Side-chain swaps in an antibody Fv against TonB

The target is the energy transducer TonB from Sphingosinithalassobacter, or possibly one domain of it. The site spans a strand, the loop that follows it and an adjoining helix.

Target sequence: MLIASLLILATQDAAAAATPIDQAKWITAAQYPQGARDAGEEGTVGYVLLVDAEGKVTNCAISRPTRSWRLDTATCRILRERARFTPARDAQGRAVPGRFEGAFTWQLAR

Starting Fv: VH: EVQLVESGGGVVQPGRSLRLSCAASGFTFSKRFMHWVRQAPGRGLEWVAVIYYDDSYKHYVDSVKGRFTISRDNSKNTLYLQMNSLRAEDTAVYFCASSGEDDILTIAYWGQGTLVTVSS VL: DIQMTQSPSSLSASVGDRVTITCRASQSIYQFLNWYQQKPGKAPNLLIFAASSLQSGVPSRFSGSGSGTEFTLTISSLQPEDFAAYYCLQNDEFPLTFGQGTRLEIK

Backbone model:
Amino acid sequence: MLIASLLILATQDAAAAATPIDQAKWITAAQYPQGARDAGEEGTVGYVLLVDAEGKVTNCAISRPTRSWRLDTATCRILRERARFTPARDAQGRAVPGRFEGAFTWQLAR
Amino acid sequence: EVQLVESGGGVVQPGRSLRLSCAASGFTFSKRFMHWVRQAPGRGLEWVAVIYYDDSYKHYVDSVKGRFTISRDNSKNTLYLQMNSLRAEDTAVYFCASSGEDDILTIAYWGQGTLVTVSS
Amino acid sequence: DIQMTQSPSSLSASVGDRVTITCRASQSIYQFLNWYQQKPGKAPNLLIFAASSLQSGVPSRFSGSGSGTEFTLTISSLQPEDFAAYYCLQNDEFPLTFGQGTRLEIK
Repeated sequence: MLIASLLILATQDAAAAATPIDQAKWITAAQYPQGARDAGEEGTVGYVLLVDAEGKVTNCAISRPTRSWRLDTATCRILRERARFTPARDAQGRAVPGRFEGAFTWQLAR
Repeated sequence: EVQLVESGGGVVQPGRSLRLSCAASGFTFSKRFMHWVRQAPGRGLEWVAVIYYDDSYKHYVDSVKGRFTISRDNSKNTLYLQMNSLRAEDTAVYFCASSGEDDILTIAYWGQGTLVTVSS
Repeated sequence: DIQMTQSPSSLSASVGDRVTITCRASQSIYQFLNWYQQKPGKAPNLLIFAASSLQSGVPSRFSGSGSGTEFTLTISSLQPEDFAAYYCLQNDEFPLTFGQGTRLEIK
């Protein structure tokens, strides 16, 4: 896995994993891409985030697509801007880069 | 190791058809998005088409819509490009390309290309 | 369609130089920018994806930066084998579009 190659370097240094802060608030219904809404596109996206020592996302990659390019790019665009973490820590307790695997379900309101 | 081997290129007259094939090995073909990218002699790269896991989701550059059809046969690990109504401006090396293992949206691996020449 | 404009179109540099190549998008493409190297007579190879992530097996002298509409590829210490054409590609929306390319010549 390409993400695993990048994250192996980061996670090999970590004693404690990067932990999401307020994950349920990262992506909201108002952020549904209009083109995807108009086309009735839905799905569960899987992603991998690289997280810096300040707890901010530095890269986002789609590991499991929704079959909608719009939903998949929107996921990474939003997560790069809004996702926040308690950073990973090394054996000495110092903040270090880490990674996080997650998923999100894009579902239209009934 | 990822291998992509294109075939089916050649010299054809304008208005004729040609079918390109791309044989894939070294990865789980059915789990990758596949692309065609072309390069006119001495020119830059142009993305042509993508196909998702099966024939249900495809996208094309406007200049080939209605003339080219991307398809795949996951049982044969093979990608295809059916090119109809060929024009001189379709002359190019055609590359088969695969998404990566970790990021499905990234074009990561490329074949060697096959040359298509459309001329009178 | 999103237009990608590379600069310069070509450049010459010496072994050991720091080289930068830029790519500008006609609208924000966020981080959805990839860099490819193409040596003469060969297929392109992926260098950088998601603007700044280094592809496995690519030397660490290559790096990418930028977001939004302006992106750079940097080679920190140019090597003889870096003679090639370089292309950016946006993958934010269809159609996927390449920059016109930059030819790097080694003095």

All structures and binding effects here are computed, and none has been tested experimentally. Numbering is sequential along each chain. Binder residues are labelled heavy-chain or light-chain, and all others belong to the target.

Round 1. Our model estimates that heavy-chain L to R at position 105, with light-chain E to Y at position 93, greatly diminishes binding. The leucine rests against I62, W69 and D72, whereas the arginine meets W69 and hydrogen-bonds to T73. The tyrosine reaches R70. The binder shifts, and its losses include the backbone hydrogen bond between heavy-chain I104 and I62. A long, charged side chain may fit poorly beside I62, though the swaps are not separated. The starting design stays.

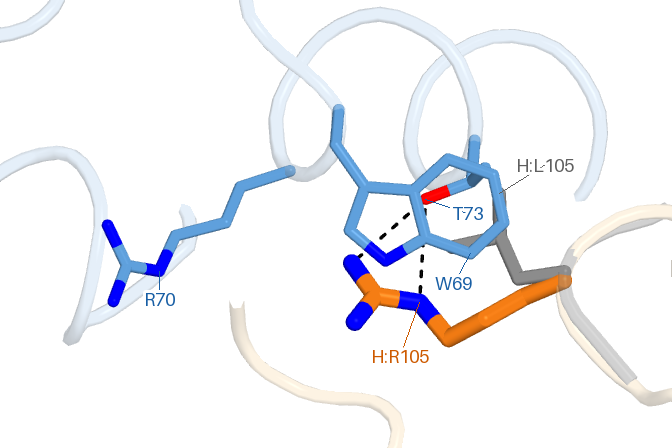
Heavy-chain L to R at position 105, with the old binder laid onto the new pose, the old side chain gray, the new one orange and target W69, R70 and T73 blue. Dashes in these pictures mark polar contacts in a single prediction; a bond that most other predictions lack is treated as absent in the text.

Round 2. The prediction for light-chain N to Y at position 91 is affinity-enhancing. The backbone hydrogen bond to W69 persists, and the new ring also packs against that tryptophan, probably burying more of its nonpolar surface. The swap is carried forward.

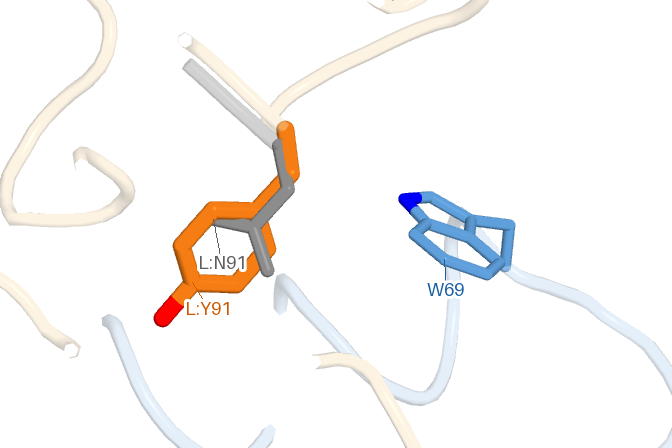
Light-chain N to Y at position 91, beside target W69.

Round 3. Light-chain Y to W at position 30 and F to T at position 32, versus the best design so far: a large predicted disadvantage for the variant. Tryptophan keeps the contact with R77, but threonine loses the phenylalanine's packing against T73, C76 and R77. Light-chain Q31 also loses its hydrogen bond to the C76 backbone. Reduced coverage of the helix is the likely cost, and both swaps are dropped.

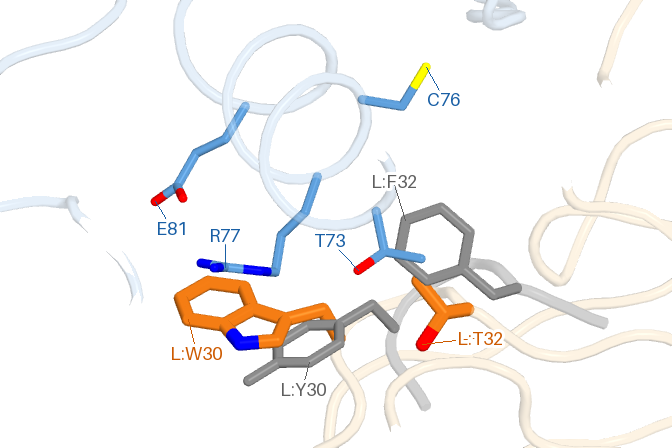
Light-chain Y to W at position 30 and F to T at position 32, with target T73, C76, R77 and E81.

Round 4. Benchmarked against the best design so far, heavy-chain Y to D at position 53 ranks higher for predicted binding. Packing against P65 gives way to a salt bridge with R67, suggesting that a complementary charge is worth more here than a ring. The swap is kept.

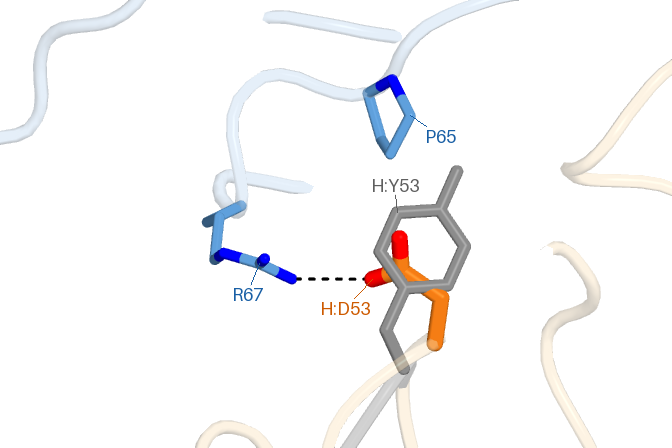
Heavy-chain Y to D at position 53, with target P65 and R67.

Round 5. Heavy-chain Y to F at position 52, with light-chain F to Y at position 94, is predicted to reduce affinity. The heavy-chain ring still lies against R67 and W69 but, lacking its hydroxyl, no longer bonds to the W69 backbone. The light-chain ring gains a hydroxyl and stays on W69. Either change could be responsible, and neither is kept.

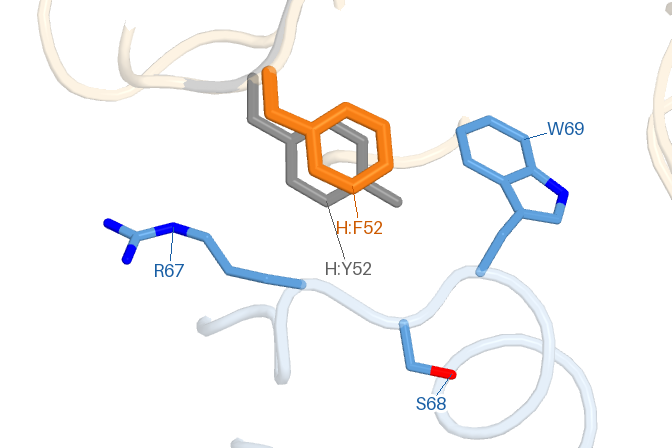
Heavy-chain Y to F at position 52, with target R67, S68 and W69.

Round 6. Predicted affinity for light-chain L to P at position 96 goes down sharply. Leucine only grazes W69 and proline makes no stable contact, so contacts do not explain the size of the loss. Proline may distort the binder's loop by restricting its backbone. Leucine stays.

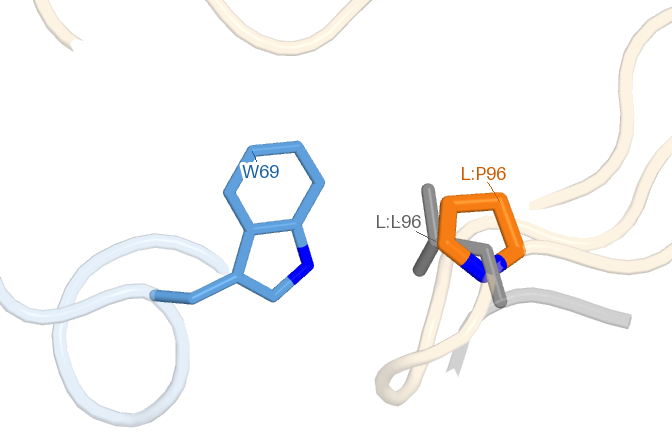
Light-chain L to P at position 96, with target W69.

Round 7. Our model estimates that heavy-chain F to A at position 33 leaves binding about the same. Packing against P65 and W69 disappears, as does the hydrogen bond from light-chain S53 to N59. However, heavy-chain Y52 now meets P65 and light-chain L96 settles against W69, which may compensate. The swap is not adopted.

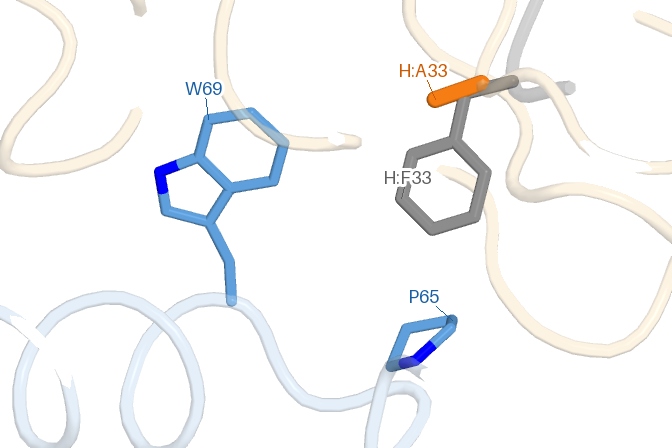
Heavy-chain F to A at position 33, with target P65 and W69.

Round 8. The prediction for heavy-chain D to N at position 103, with light-chain S to D at position 53, is affinity-reducing. The asparagine stays against A61 but lacks the hydrogen bond to the I62 backbone. The light-chain aspartate trades a hydrogen bond to N59 for packing there and a salt bridge with R80. The new charge pair apparently does not repay the losses, and both swaps are discarded.

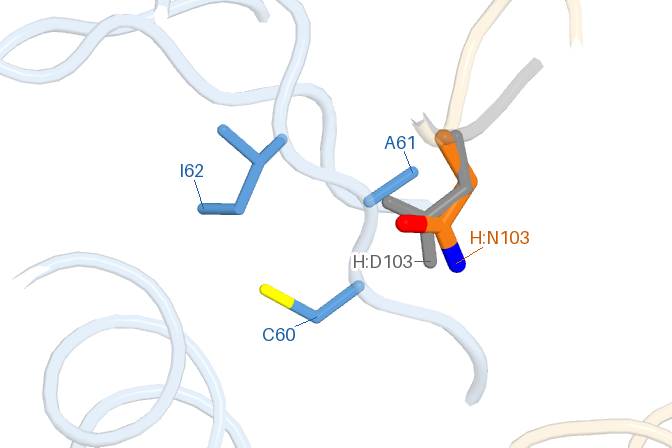
Heavy-chain D to N at position 103, with target C60, A61 and I62.

Round 9. Heavy-chain Y to L at position 52 and light-chain L to D at position 96, versus the best design so far: the prediction strongly favors the existing design. The binder shifts, and the new leucine touches A61 in place of the tyrosine's contacts with R67 and W69. The aspartate finds no steady partner. Losing a ring and placing a charge near W69 could both hurt, and neither swap is kept.

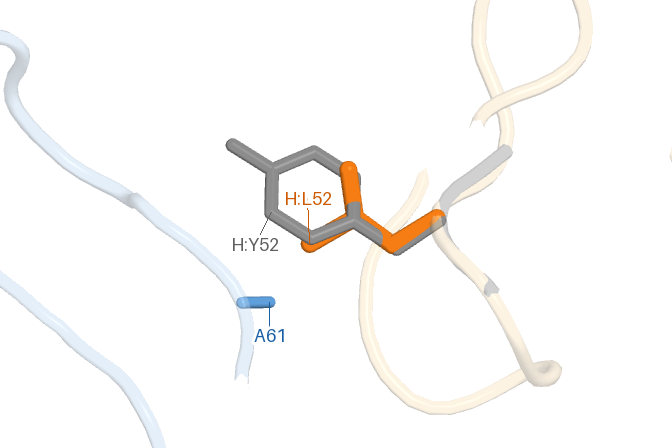
Heavy-chain Y to L at position 52, with target A61 and the old binder laid onto the new pose.

Round 10. Benchmarked against the best design so far, heavy-chain D to E at position 102 ranks about equally for predicted binding. Aspartate brushes A61 and I62, while the longer glutamate forms a salt bridge with R99. The cost of desolvating and ordering these side chains may cancel the gain. Aspartate stays.

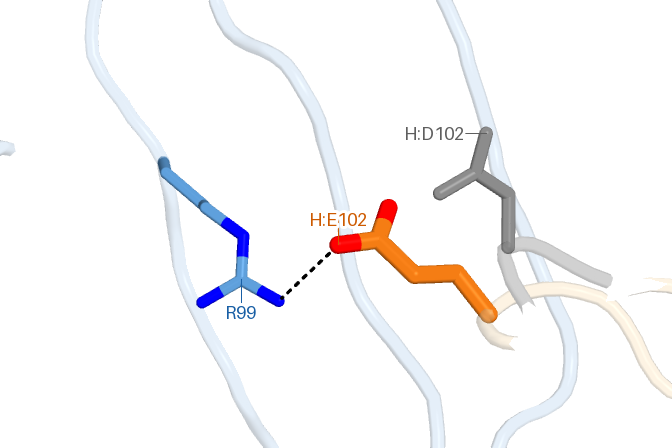
Heavy-chain D to E at position 102, with target R99.

Round 11. Heavy-chain F to K at position 33, with light-chain Y to T at position 30, is predicted to reduce affinity greatly. The phenylalanine packs against P65 and W69, and the tyrosine against R77. The variant cannot be placed reliably on the target, so its contacts offer no explanation. A charge near the nonpolar patch is one possible cause. The pair is dropped.

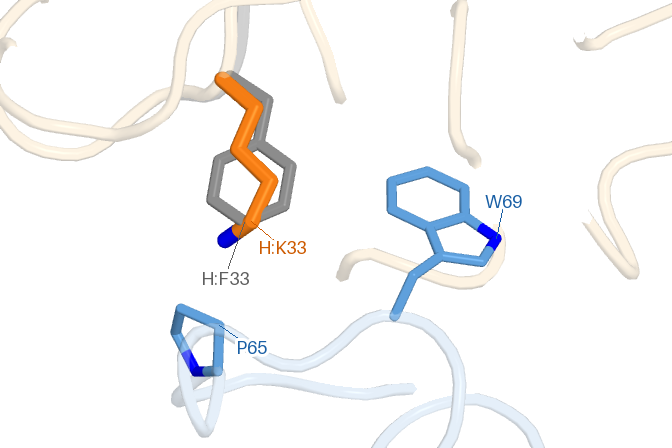
Heavy-chain F to K at position 33, with target P65 and W69 and the variant laid onto the earlier design's pose.

Round 12. Predicted affinity for heavy-chain Y to N at position 57 stays about the same. Packing against R67 is replaced by a hydrogen bond to its backbone, apparently an even trade. Tyrosine is retained.

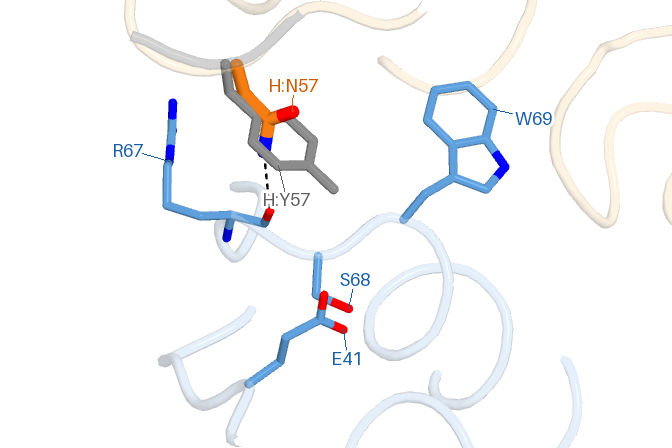
Heavy-chain Y to N at position 57, with target E41, R67, S68 and W69.

Round 13. Our model estimates that heavy-chain S to T at position 56 makes little difference to binding. Serine only skims R67, and threonine has no lasting contact. Heavy-chain Y52 loses its hydrogen bond to the W69 backbone, which cautions against blaming that bond alone for round 5. Serine stays.

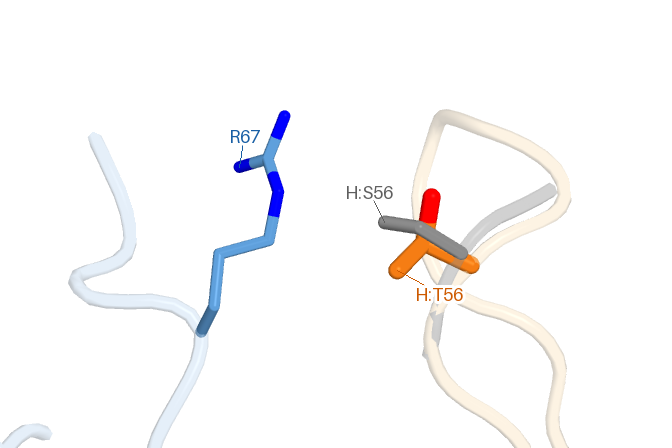
Heavy-chain S to T at position 56, with target R67.

Round 14. The prediction for heavy-chain I to L at position 104, with light-chain L to I at position 96, is roughly affinity-neutral. The heavy-chain residue keeps its backbone bond to I62 and its contact with P65, while its other packing moves from I62 to R64. The light-chain isoleucine engages W69 more fully. These similar nonpolar side chains seem tolerated together but are not adopted.

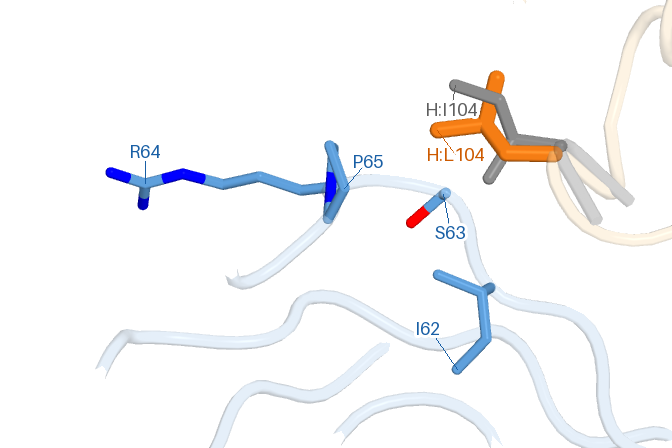
Heavy-chain I to L at position 104, with target I62, S63, R64 and P65.

Round 15. Heavy-chain I to A at position 104, versus the best design so far: a near tie in predicted binding. Alanine preserves the backbone bond to I62 and still touches I62 and P65, suggesting that the main chain matters more here than side-chain bulk. Isoleucine stays.

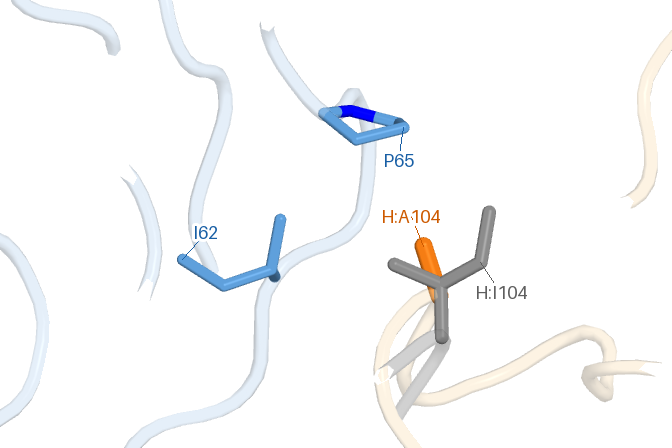
Heavy-chain I to A at position 104, with target I62 and P65.

Round 16. Benchmarked against the best design so far, heavy-chain F to V at position 33, with light-chain A to Q at position 50, ranks higher for predicted binding. Where alanine scarcely reaches N59 and R80, glutamine hydrogen-bonds to both and to the C60 backbone. Valine leaves P65 and only grazes W69, but heavy-chain Y52 gains packing against P65 and a hydrogen bond to D72, and light-chain L96 closes on W69. Since removing the ring is neutral in round 7, glutamine is the likelier contributor, although it is not tested alone. Both swaps are carried forward.

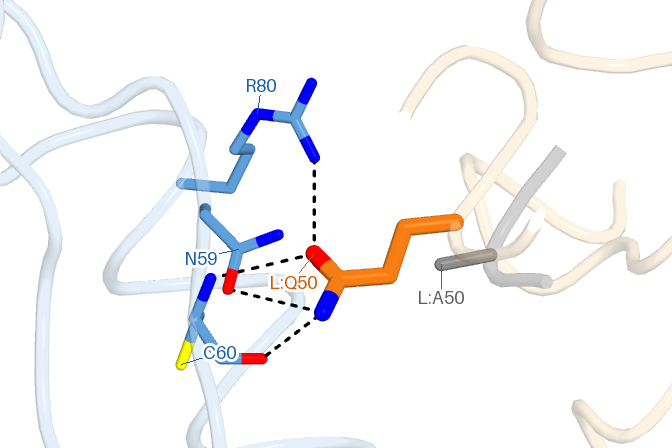
Light-chain A to Q at position 50, with target N59, C60 and R80.

Round 17. Heavy-chain D to N at position 103, now alone, is predicted to roughly preserve affinity. Packing against A61 and the hydrogen bond to the I62 backbone both remain, so the charge appears dispensable. This points toward the light-chain swap as the cost in round 8, although the surrounding design has since changed. Aspartate stays.

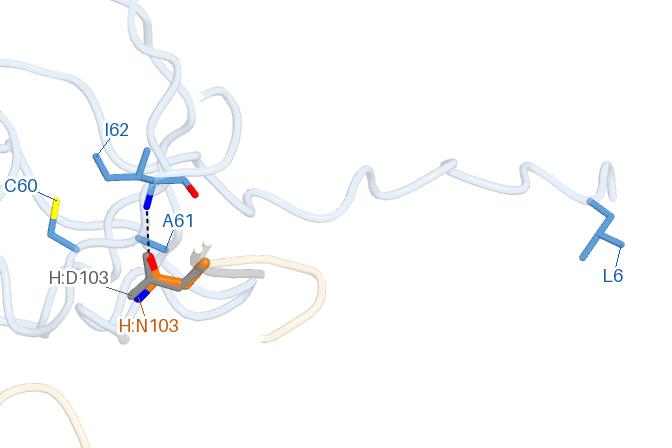
Heavy-chain D to N at position 103, with target L6, C60, A61 and I62.

The best design overall comes from round 16, with a confidently modelled interface and far better predicted binding than the start. Its new residues are heavy-chain V33 and D53 and light-chain Q50 and Y91.

Final Fv: VH: EVQLVESGGGVVQPGRSLRLSCAASGFTFSKRVMHWVRQAPGRGLEWVAVIYDDDSYKHYVDSVKGRFTISRDNSKNTLYLQMNSLRAEDTAVYFCASSGEDDILTIAYWGQGTLVTVSS VL: DIQMTQSPSSLSASVGDRVTITCRASQSIYQFLNWYQQKPGKAPNLLIFQASSLQSGVPSRFSGSGSGTEFTLTISSLQPEDFAAYYCLQYDEFPLTFGQGTRLEIK

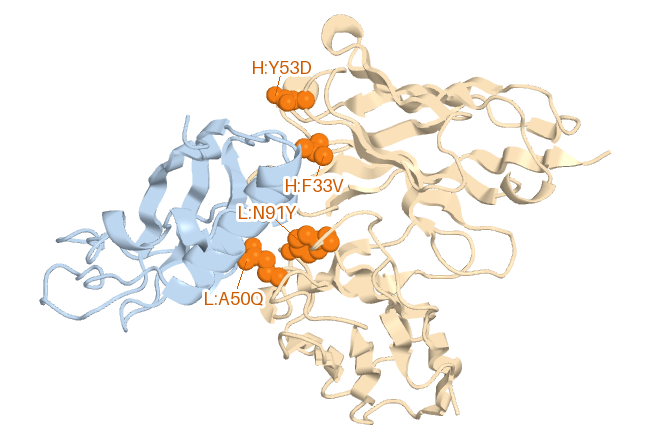
The final complex, with the target pale blue, the binder pale orange and side chains that differ from the start as orange spheres.

The predictions favor a binder that surrounds W69 with aromatic and aliphatic side chains: heavy-chain Y52 and L105 and light-chain Y91, F94 and L96. They favor acidic partners for R67 at heavy-chain positions 53 and 54, and apparently a ring against the helix at light-chain position 32. Along the strand, they favor backbone pairing between heavy-chain position 104 and I62, with neutral hydrogen-bonding side chains at light-chain positions 50 and 53 facing N59.

Heavy-chain positions 33 and 104 accept smaller nonpolar residues, and heavy-chain positions 56, 57, 102 and 103 tolerate the polar swaps tried. The predictions disfavor proline at light-chain position 96. On the less certain evidence of paired swaps, they also disfavor new charges around W69, an acid at light-chain position 53, and replacing heavy-chain Y52 or light-chain F32.